A tyrosine on a loop, just after a proline and two glycines, marks this site on the target, a bacterial DUF2442 domain-containing protein. The binder is a helical miniprotein of 78 residues. Every structure and binding effect described here is inferred by computation, and none is measured.

Target sequence: MQTTKPLTATGIRTSPAGLTIELENRAISIAWDSCSPRLIGATPEQRCEAALSPGGYGIHWPLLDEDLSIAWLAKQAAIN

Starting binder sequence: MSLMELLRRVSKIFDDEMRGKKPSEVKAAFKIAEAEALKLIDEYARENGLSDDAGMDLKWAIWFANDLRVFRKFFIDN

This is the structural model for those sequences.
Amino acid sequence: MQTTKPLTATGIRTSPAGLTIELENRAISIAWDSCSPRLIGATPEQRCEAALSPGGYGIHWPLLDEDLSIAWLAKQAAIN
Amino acid sequence: MSLMELLRRVSKIFDDEMRGKKPSEVKAAFKIAEAEALKLIDEYARENGLSDDAGMDLKWAIWFANDLRVFRKFFIDN
């Protein structure tokens, strides 16, 4: 049974270790090598410049022109 | 209604709600559009017998797509 509440982020942070996604009641941390191939191969500057969408459903990396969904990233974190 | 009609009607809901908005107003406008669009998506899912999982996947795809369109319009591409 799926939940009725969509997963949206209220904030994001980056570090050399990975991406942190802030949710309403918790946070999720994901290593860069668990994100996308573009982020795996990226420089620290490319990884660091990331912006959360206004709806909280996605993250955009302007230097990579990469978009990843919060739902997908949360699934990756659960695997790892 | 067809999937293409659903997608077109949902996109119109977001476009109409965003017309005339300032960047500072976009987050609140998104929530309003999201609530209105949810009615259409749920109706579509019921009419077409989508499973709970398929219905959730459809919602996430639609929300993400429209979130990105709004994001690019107001904050990325201008």
């Amino acid at each position: 049974m799926q939940t009725t509440k969509p997963l949206t982020a209220t904030g994001i942070r980056t570090s050399p270790a990975g991406l942190t996604i802030e949710l309403e009641n918790r946070a999720i941390s994901i290593a860069w090598d668990s994100c996308s191939p573009r982020l795996i191969g990226a420089t620290p500057e490319q990884r660091c410049e990331a912006a959360l969408s206004p709806g909280g459903y996605g993250i955009h990396w302007p230097l990579l022109d990469e978009d990843l969904s919060i739902a997908w990233l949360a699934k990756q974190a659960a695997i790892n | 209604m067809s999937l293409m009609e659903l997608l077109r009607r949902v996109s119109k809901i977001f476009d109409d709600e965003m017309r005339g908005k300032k960047p500072s107003e976009v987050k609140a406008a998104f929530k309003i559009a999201e609530a209105e669009a949810l009615k259409l998506i749920d109706e579509y899912a019921r009419e077409n017998g989508l499973s709970d999982d398929a219905g959730m996947d459809l919602k996430w795809a639609i929300w993400f797509a429209n979130d990105l369109r709004v994001f690019r319009k107001f904050f990325i591409d201008n």

The tyrosine is the target's Tyr57. Binder helices 2 and 3 meet its loop, and helix 3 also lies across the target strands bearing His60, Asp65 and Asp67. Both chains start with an Asp67 and a Leu68; swaps always refer to the binder, and each variant is built on the running best.

Trp60Gln, in helix 3, is predicted to improve binding greatly. The tryptophan rests against the target's Pro6, Leu7, Tyr57 and Ala71. Glutamine gives up Tyr57 but keeps the others and hydrogen-bonds to the Leu7 backbone, suggesting that a smaller, polar side chain suits this edge of the site. The variant becomes the running best.

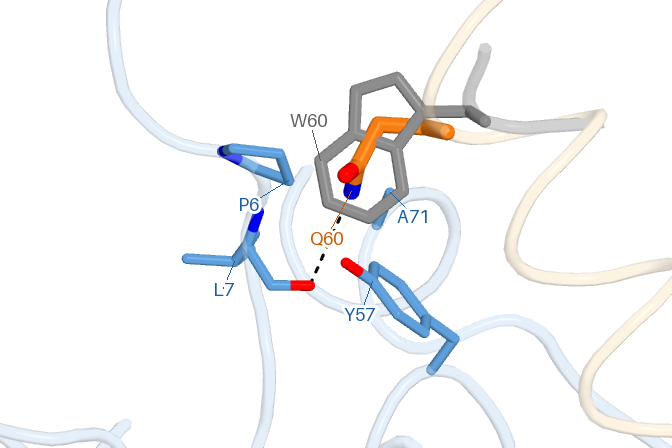
Trp60Gln beside target Pro6, Leu7, Tyr57 and Ala71, with the old side chain gray, the new one orange and target residues blue. Throughout, dashed lines are the polar contacts of just the one model drawn; only those that persist from model to model count as bonds in the text.

Phe64Asn, one turn along the helix, has a negative predicted effect. The phenyl ring spans the target's Tyr57, Gly58, Asp67, Leu68 and Ser69, whereas asparagine only grazes Tyr57 and Ser69. The short amide probably leaves too much of this surface uncovered, and Phe64 stays.

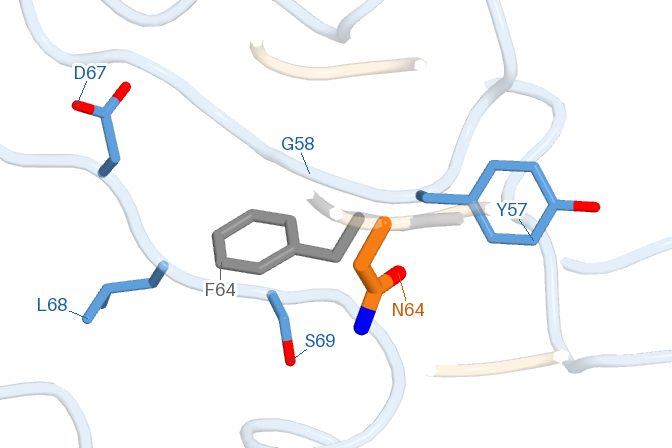
Phe64Asn among target Tyr57, Gly58, Asp67, Leu68 and Ser69.

With Phe71His, further along helix 3, predicted affinity increases. Phenylalanine touches the target's Ala51, Leu52, Ser53, Pro54 and His60; histidine keeps Ala51, Ser53 and Pro54. A smaller, more polar ring may suit this loop, though the contacts alone do not explain the gain. His71 is carried forward.

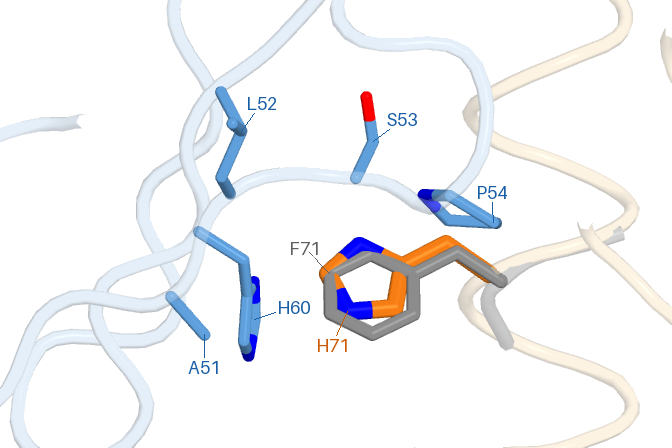
Phe71His with target Ala51 through Pro54 and His60.

Phe64Ile is predicted to destabilize the complex. Isoleucine retains only the target's Ser69, and the binder's Gln60 loses its hold on target Leu7. Hydrophobicity alone seems insufficient when a branched side chain replaces a flat ring. The running best is unchanged.

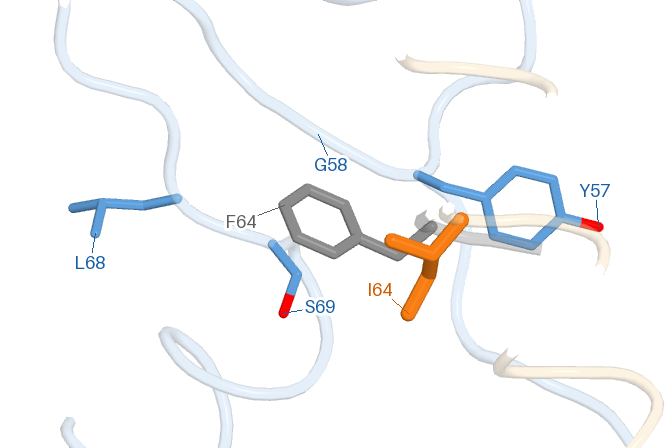
Phe64Ile near target Tyr57, Gly58, Leu68 and Ser69.

Leu68Met, in the binder's helix 3, is predicted to be advantageous. Leucine touches only the target's Asp67, while the longer, flexible methionine also reaches Gly58 and His60 on the neighboring strand. That coverage appears to outweigh losses elsewhere, including the hydrogen bond from binder Gln60. Met68 joins Gln60 and His71 in the running best.

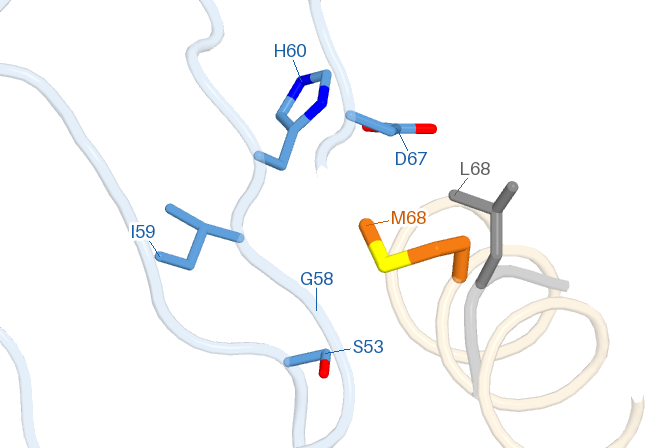
Leu68Met facing target Gly58, His60 and Asp67.

Asp67Ser, at the adjacent binder position, is predicted to impair binding. Aspartate hydrogen-bonds to the target's Ser53 and to the backbone of Gly55, Gly56 and Tyr57. Serine keeps the Ser53 bond and finds the Pro54 backbone, but loses the other bonds. A lone hydroxyl probably cannot engage this turn as a carboxylate does, so the swap is dropped.

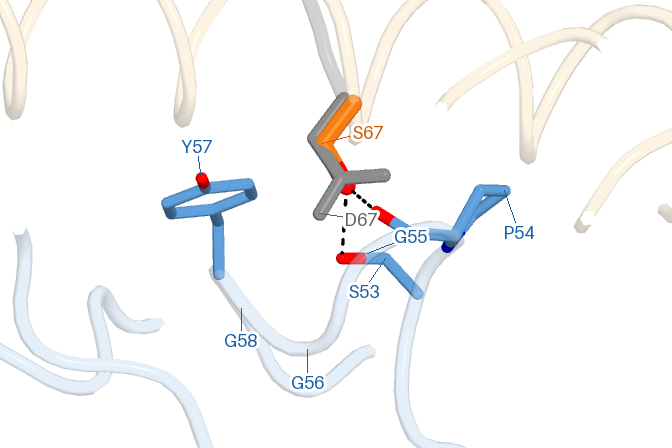
Binder Asp67Ser at the target segment from Ser53 to Gly58.

For Phe30Thr, in helix 2, predicted affinity decreases. Phenylalanine lies against the target's Gly55 and Tyr57, while threonine only brushes Pro54 and Gly55. It is likely too short to cover the loop from this helix, and Phe30 is kept.

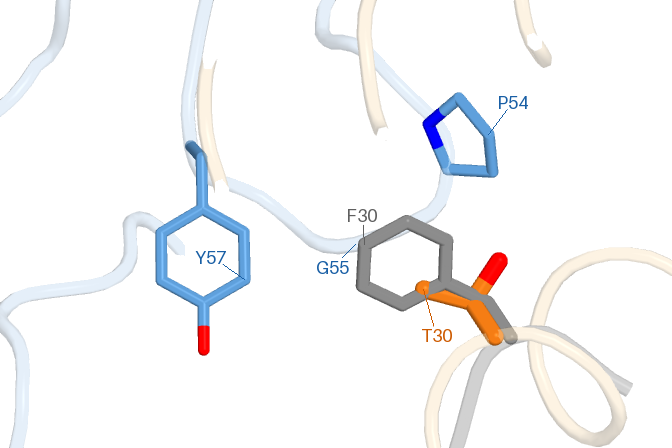
Phe30Thr beside target Pro54, Gly55 and Tyr57.

Phe64Arg is predicted to be damaging. Arginine reaches the target's Tyr57 and Ser69 but misses Gly58, Asp67 and Leu68, forming no salt bridge despite the nearby acid. The binder's Asp67 also loses its bond to the target's Gly56 backbone. Length and charge appear to be poor substitutes for the ring, which stays.

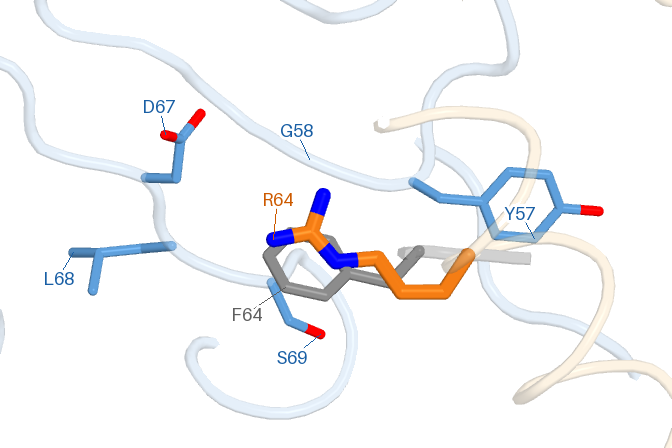
Phe64Arg with target Tyr57, Gly58 and Asp67 through Ser69.

Phe30Tyr, His71Thr and Arg72Leu together have a strongly negative predicted effect. Tyrosine preserves the contacts of Phe30, but threonine scarcely reaches the target's Ser53, Pro54 and His60. Leucine removes the salt bridges that Arg72 makes from helix 3 to target Asp65 and Asp67. The helix 3 swaps are the likelier cause, although neither is isolated, and all three are discarded.

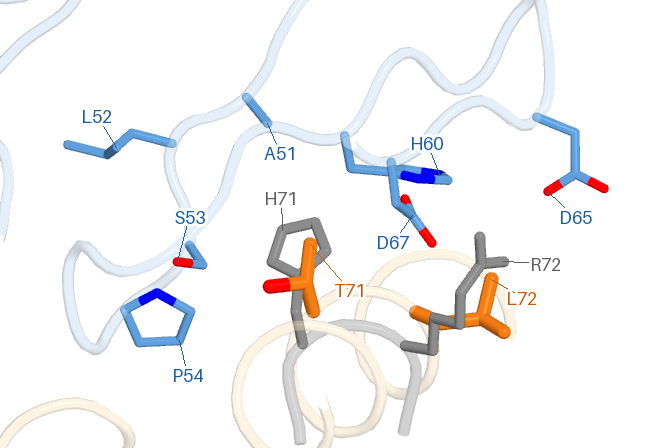
His71Thr and Arg72Leu near target Ser53, Pro54, His60, Asp65 and Asp67.

Combining Glu34Asp, Phe64Ile and Asp67Asn is predicted to impair binding severely. The variant cannot be placed reliably on the target, so its contacts are unknown. It shortens the helix 2 glutamate that hydrogen-bonds to target Tyr57, removes the ring at 64 and neutralizes the aspartate that grips the loop. Any of these may contribute, and the running best stands.

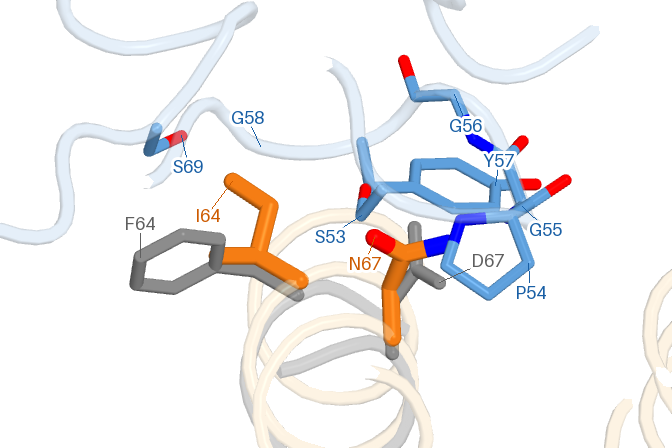
Asp67Asn and Phe64Ile, laid onto the earlier design's pose, with target Ser53 through Gly58 and Ser69.

With Phe64Thr, predicted affinity decreases sharply. Threonine touches only the target's Tyr57, and the binder's Met68 and His71 both lose contact with target His60. A small, branched residue here may disturb how the neighboring part of the helix sits. The swap is set aside.

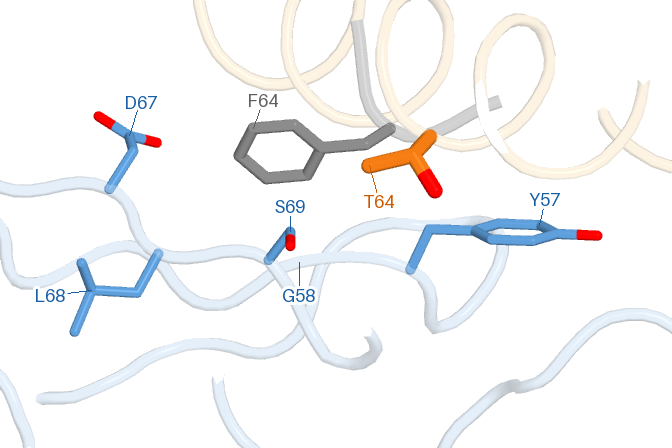
Phe64Thr among target Tyr57, Gly58, Asp67, Leu68 and Ser69.

Phe64Leu is predicted to destabilize the complex. Leucine holds the target's Tyr57 and Ser69 but falls short of Gly58, Asp67 and Leu68. Even this conservative replacement seems to lack the breadth of phenylalanine, which remains in place.

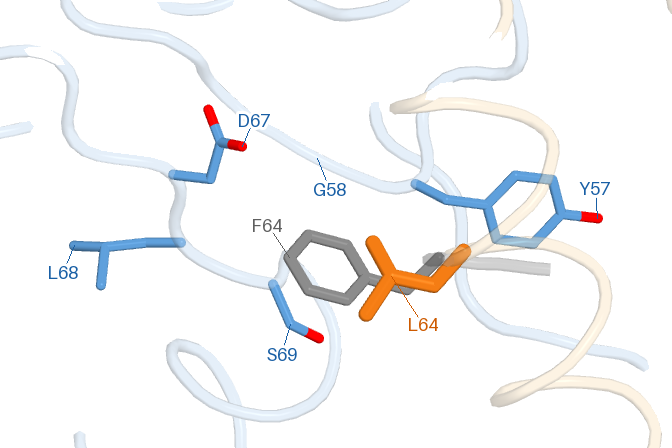
Phe64Leu facing target Tyr57, Gly58 and Asp67 through Ser69.

For Lys39Ala, Gln60Asn and Trp63Leu together, the predicted effect is positive. Position 39, in helix 2, has no lasting target contact before or after. In helix 3, Asn60 keeps the target's Ala71 but releases Pro6 and Leu7, and Leu63 keeps Tyr57 but releases Pro6. The binder's Leu38 and Lys59 now meet that proline, and Lys59 hydrogen-bonds to the target's Thr4 backbone. Smaller side chains may let the target's N-terminal segment settle differently, but no single swap can be credited. All three enter the running best.

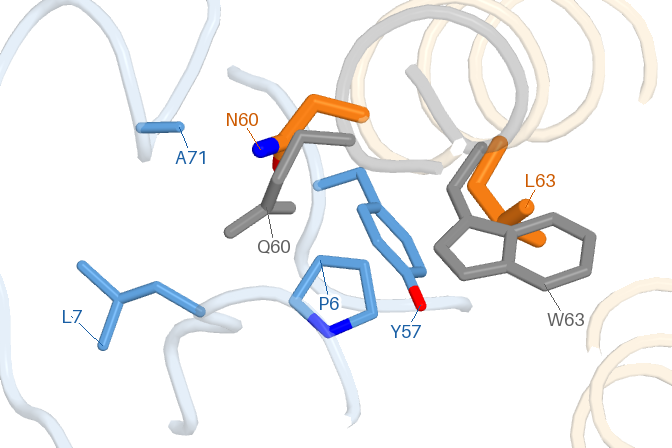
Gln60Asn and Trp63Leu with target Pro6, Leu7, Tyr57 and Ala71.

Lys59Thr, Met68Trp and Arg72His are jointly predicted to be very damaging. Threonine still touches the target's Pro6 but loses the Thr4 bond. Tryptophan hydrogen-bonds to target Asp67 while abandoning Ser53, Gly58 and His60, and histidine replaces the arginine's salt bridges with no persistent contact. Each swap gives something up, so the cost cannot be apportioned, and none is kept.

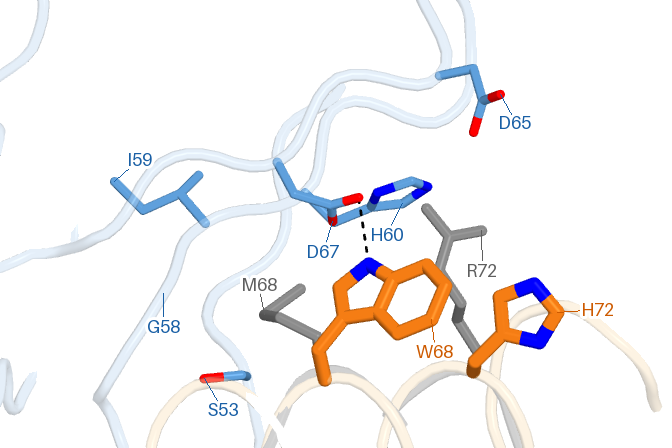
Met68Trp and Arg72His near target Ser53, Gly58, His60, Asp65 and Asp67.

Arg72Lys is predicted to be tolerated, with essentially no change. Lysine keeps the salt bridge to the target's Asp67, loses the one to Asp65 and leans on His60. Positive charge may matter more here than the exact group carrying it. Without a gain, Arg72 stays.

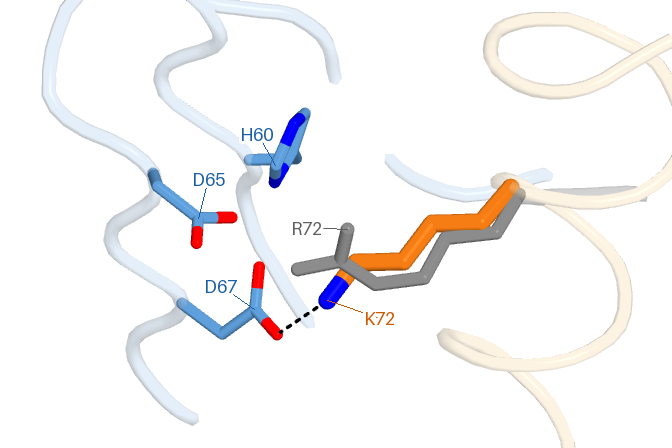
Arg72Lys beside target His60, Asp65 and Asp67.

Asp52Glu, early in helix 3, leaves predicted affinity about level. Neither acid makes sustained contact with the target, and new contacts from binder Leu38 to target Thr3 and Lys5 bring no evident benefit. The running best keeps Asp52.

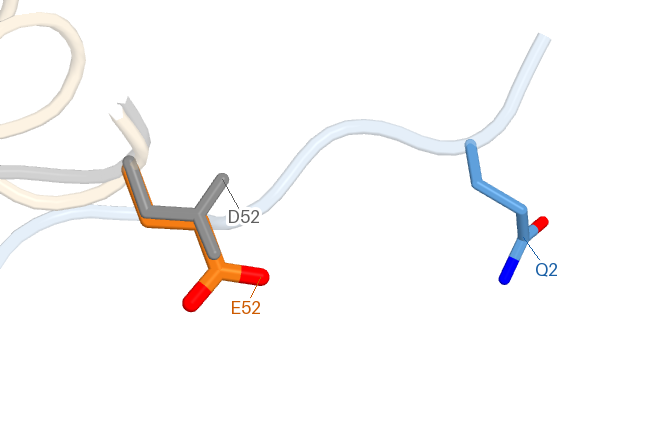
Asp52Glu with target Gln2.

Phe64Gln is predicted to impair binding. Glutamine touches the target's Tyr57 and hydrogen-bonds to Ser69, but leaves Gly58, Asp67 and Leu68, while binder Met68 slips away from target Ser53 and Gly58. The added bond apparently does not repay the lost surface, and Phe64 is retained.

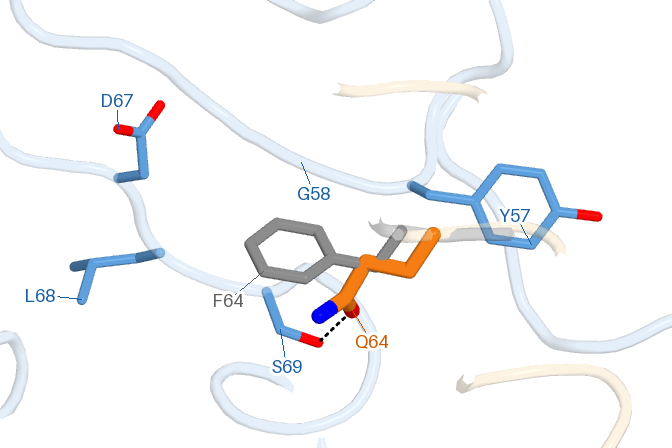
Phe64Gln among target Tyr57, Gly58, Asp67, Leu68 and Ser69.

Asp52Asn has a neutral predicted effect. Where aspartate has no regular partner, asparagine just skims the target's Met1. Charge at this peripheral position seems to matter little, and the swap is not adopted.

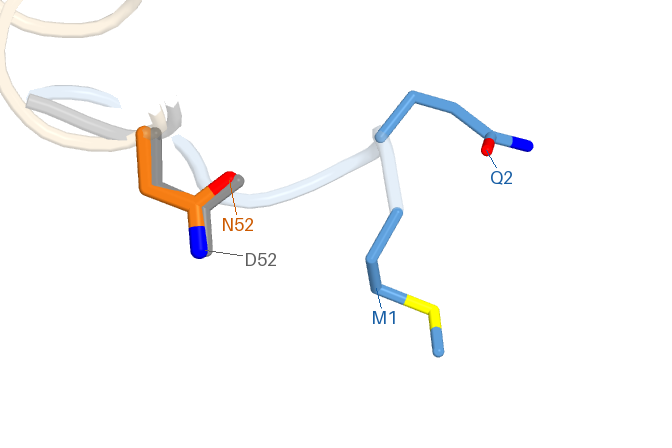
Asp52Asn near target Met1 and Gln2.

Arg46Tyr, Asp67Gln and Phe75Ser together are predicted to destabilize the complex greatly, and no trustworthy bound arrangement emerges. In the running best, Arg46 in helix 2 has no stable target contact and Phe75 in helix 3 only grazes target Pro54. Losing the binder's Asp67 and its hydrogen bonds is therefore the most plausible cause, though it is not isolated here. The variant is rejected.

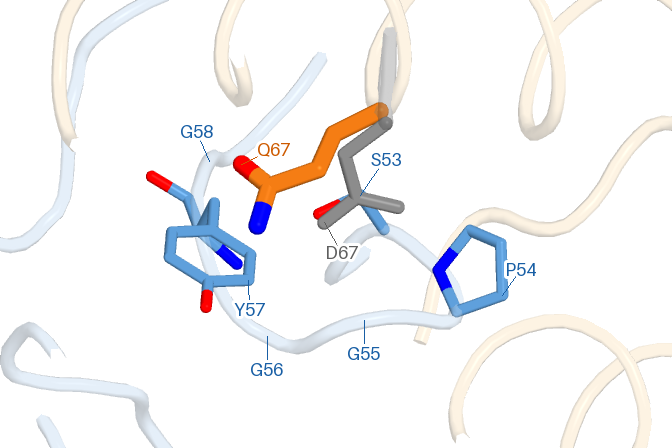
Binder Asp67Gln, laid onto the earlier design's pose, with target Ser53 through Gly58.

The best design overall carries Lys39Ala, Trp60Asn, Trp63Leu, Leu68Met and Phe71His relative to the start. It is predicted to bind far better than the starting binder, and its interface is modelled with confidence.

Final binder sequence: MSLMELLRRVSKIFDDEMRGKKPSEVKAAFKIAEAEALALIDEYARENGLSDDAGMDLKNAILFANDMRVHRKFFIDN

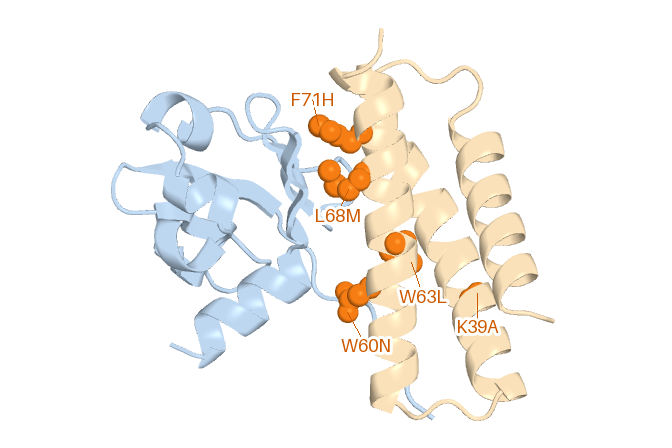
The final complex, with the target pale blue, the binder pale orange and side chains that differ from the start as orange spheres.

Against this target, the predictions favor a binder that grips the Tyr57 loop and covers the adjoining strands. Binder position 67 calls for an aspartate to hydrogen-bond to the loop, and position 64 for a broad phenylalanine ring, which outranks every aliphatic, polar and charged replacement tried. From helix 2, an aromatic residue at 30 covers the loop while Glu34 hydrogen-bonds to the target's tyrosine. Methionine at 68 reaches across the strands, histidine at 71 sits by target Ser53 and Pro54, and arginine or lysine at 72 meets the acidic patch of target Asp65 and Asp67.

Near the target's N-terminal segment, the predictions prefer an amide to tryptophan at binder position 60, with Asn60, Leu63 and Ala39 supported only as a set. Position 52 accepts conservative changes. They disfavor shrinking Phe30, replacing the binder's Phe64 or Asp67, and combinations that remove the positive charge at 72 while giving up contacts at 68 or 71.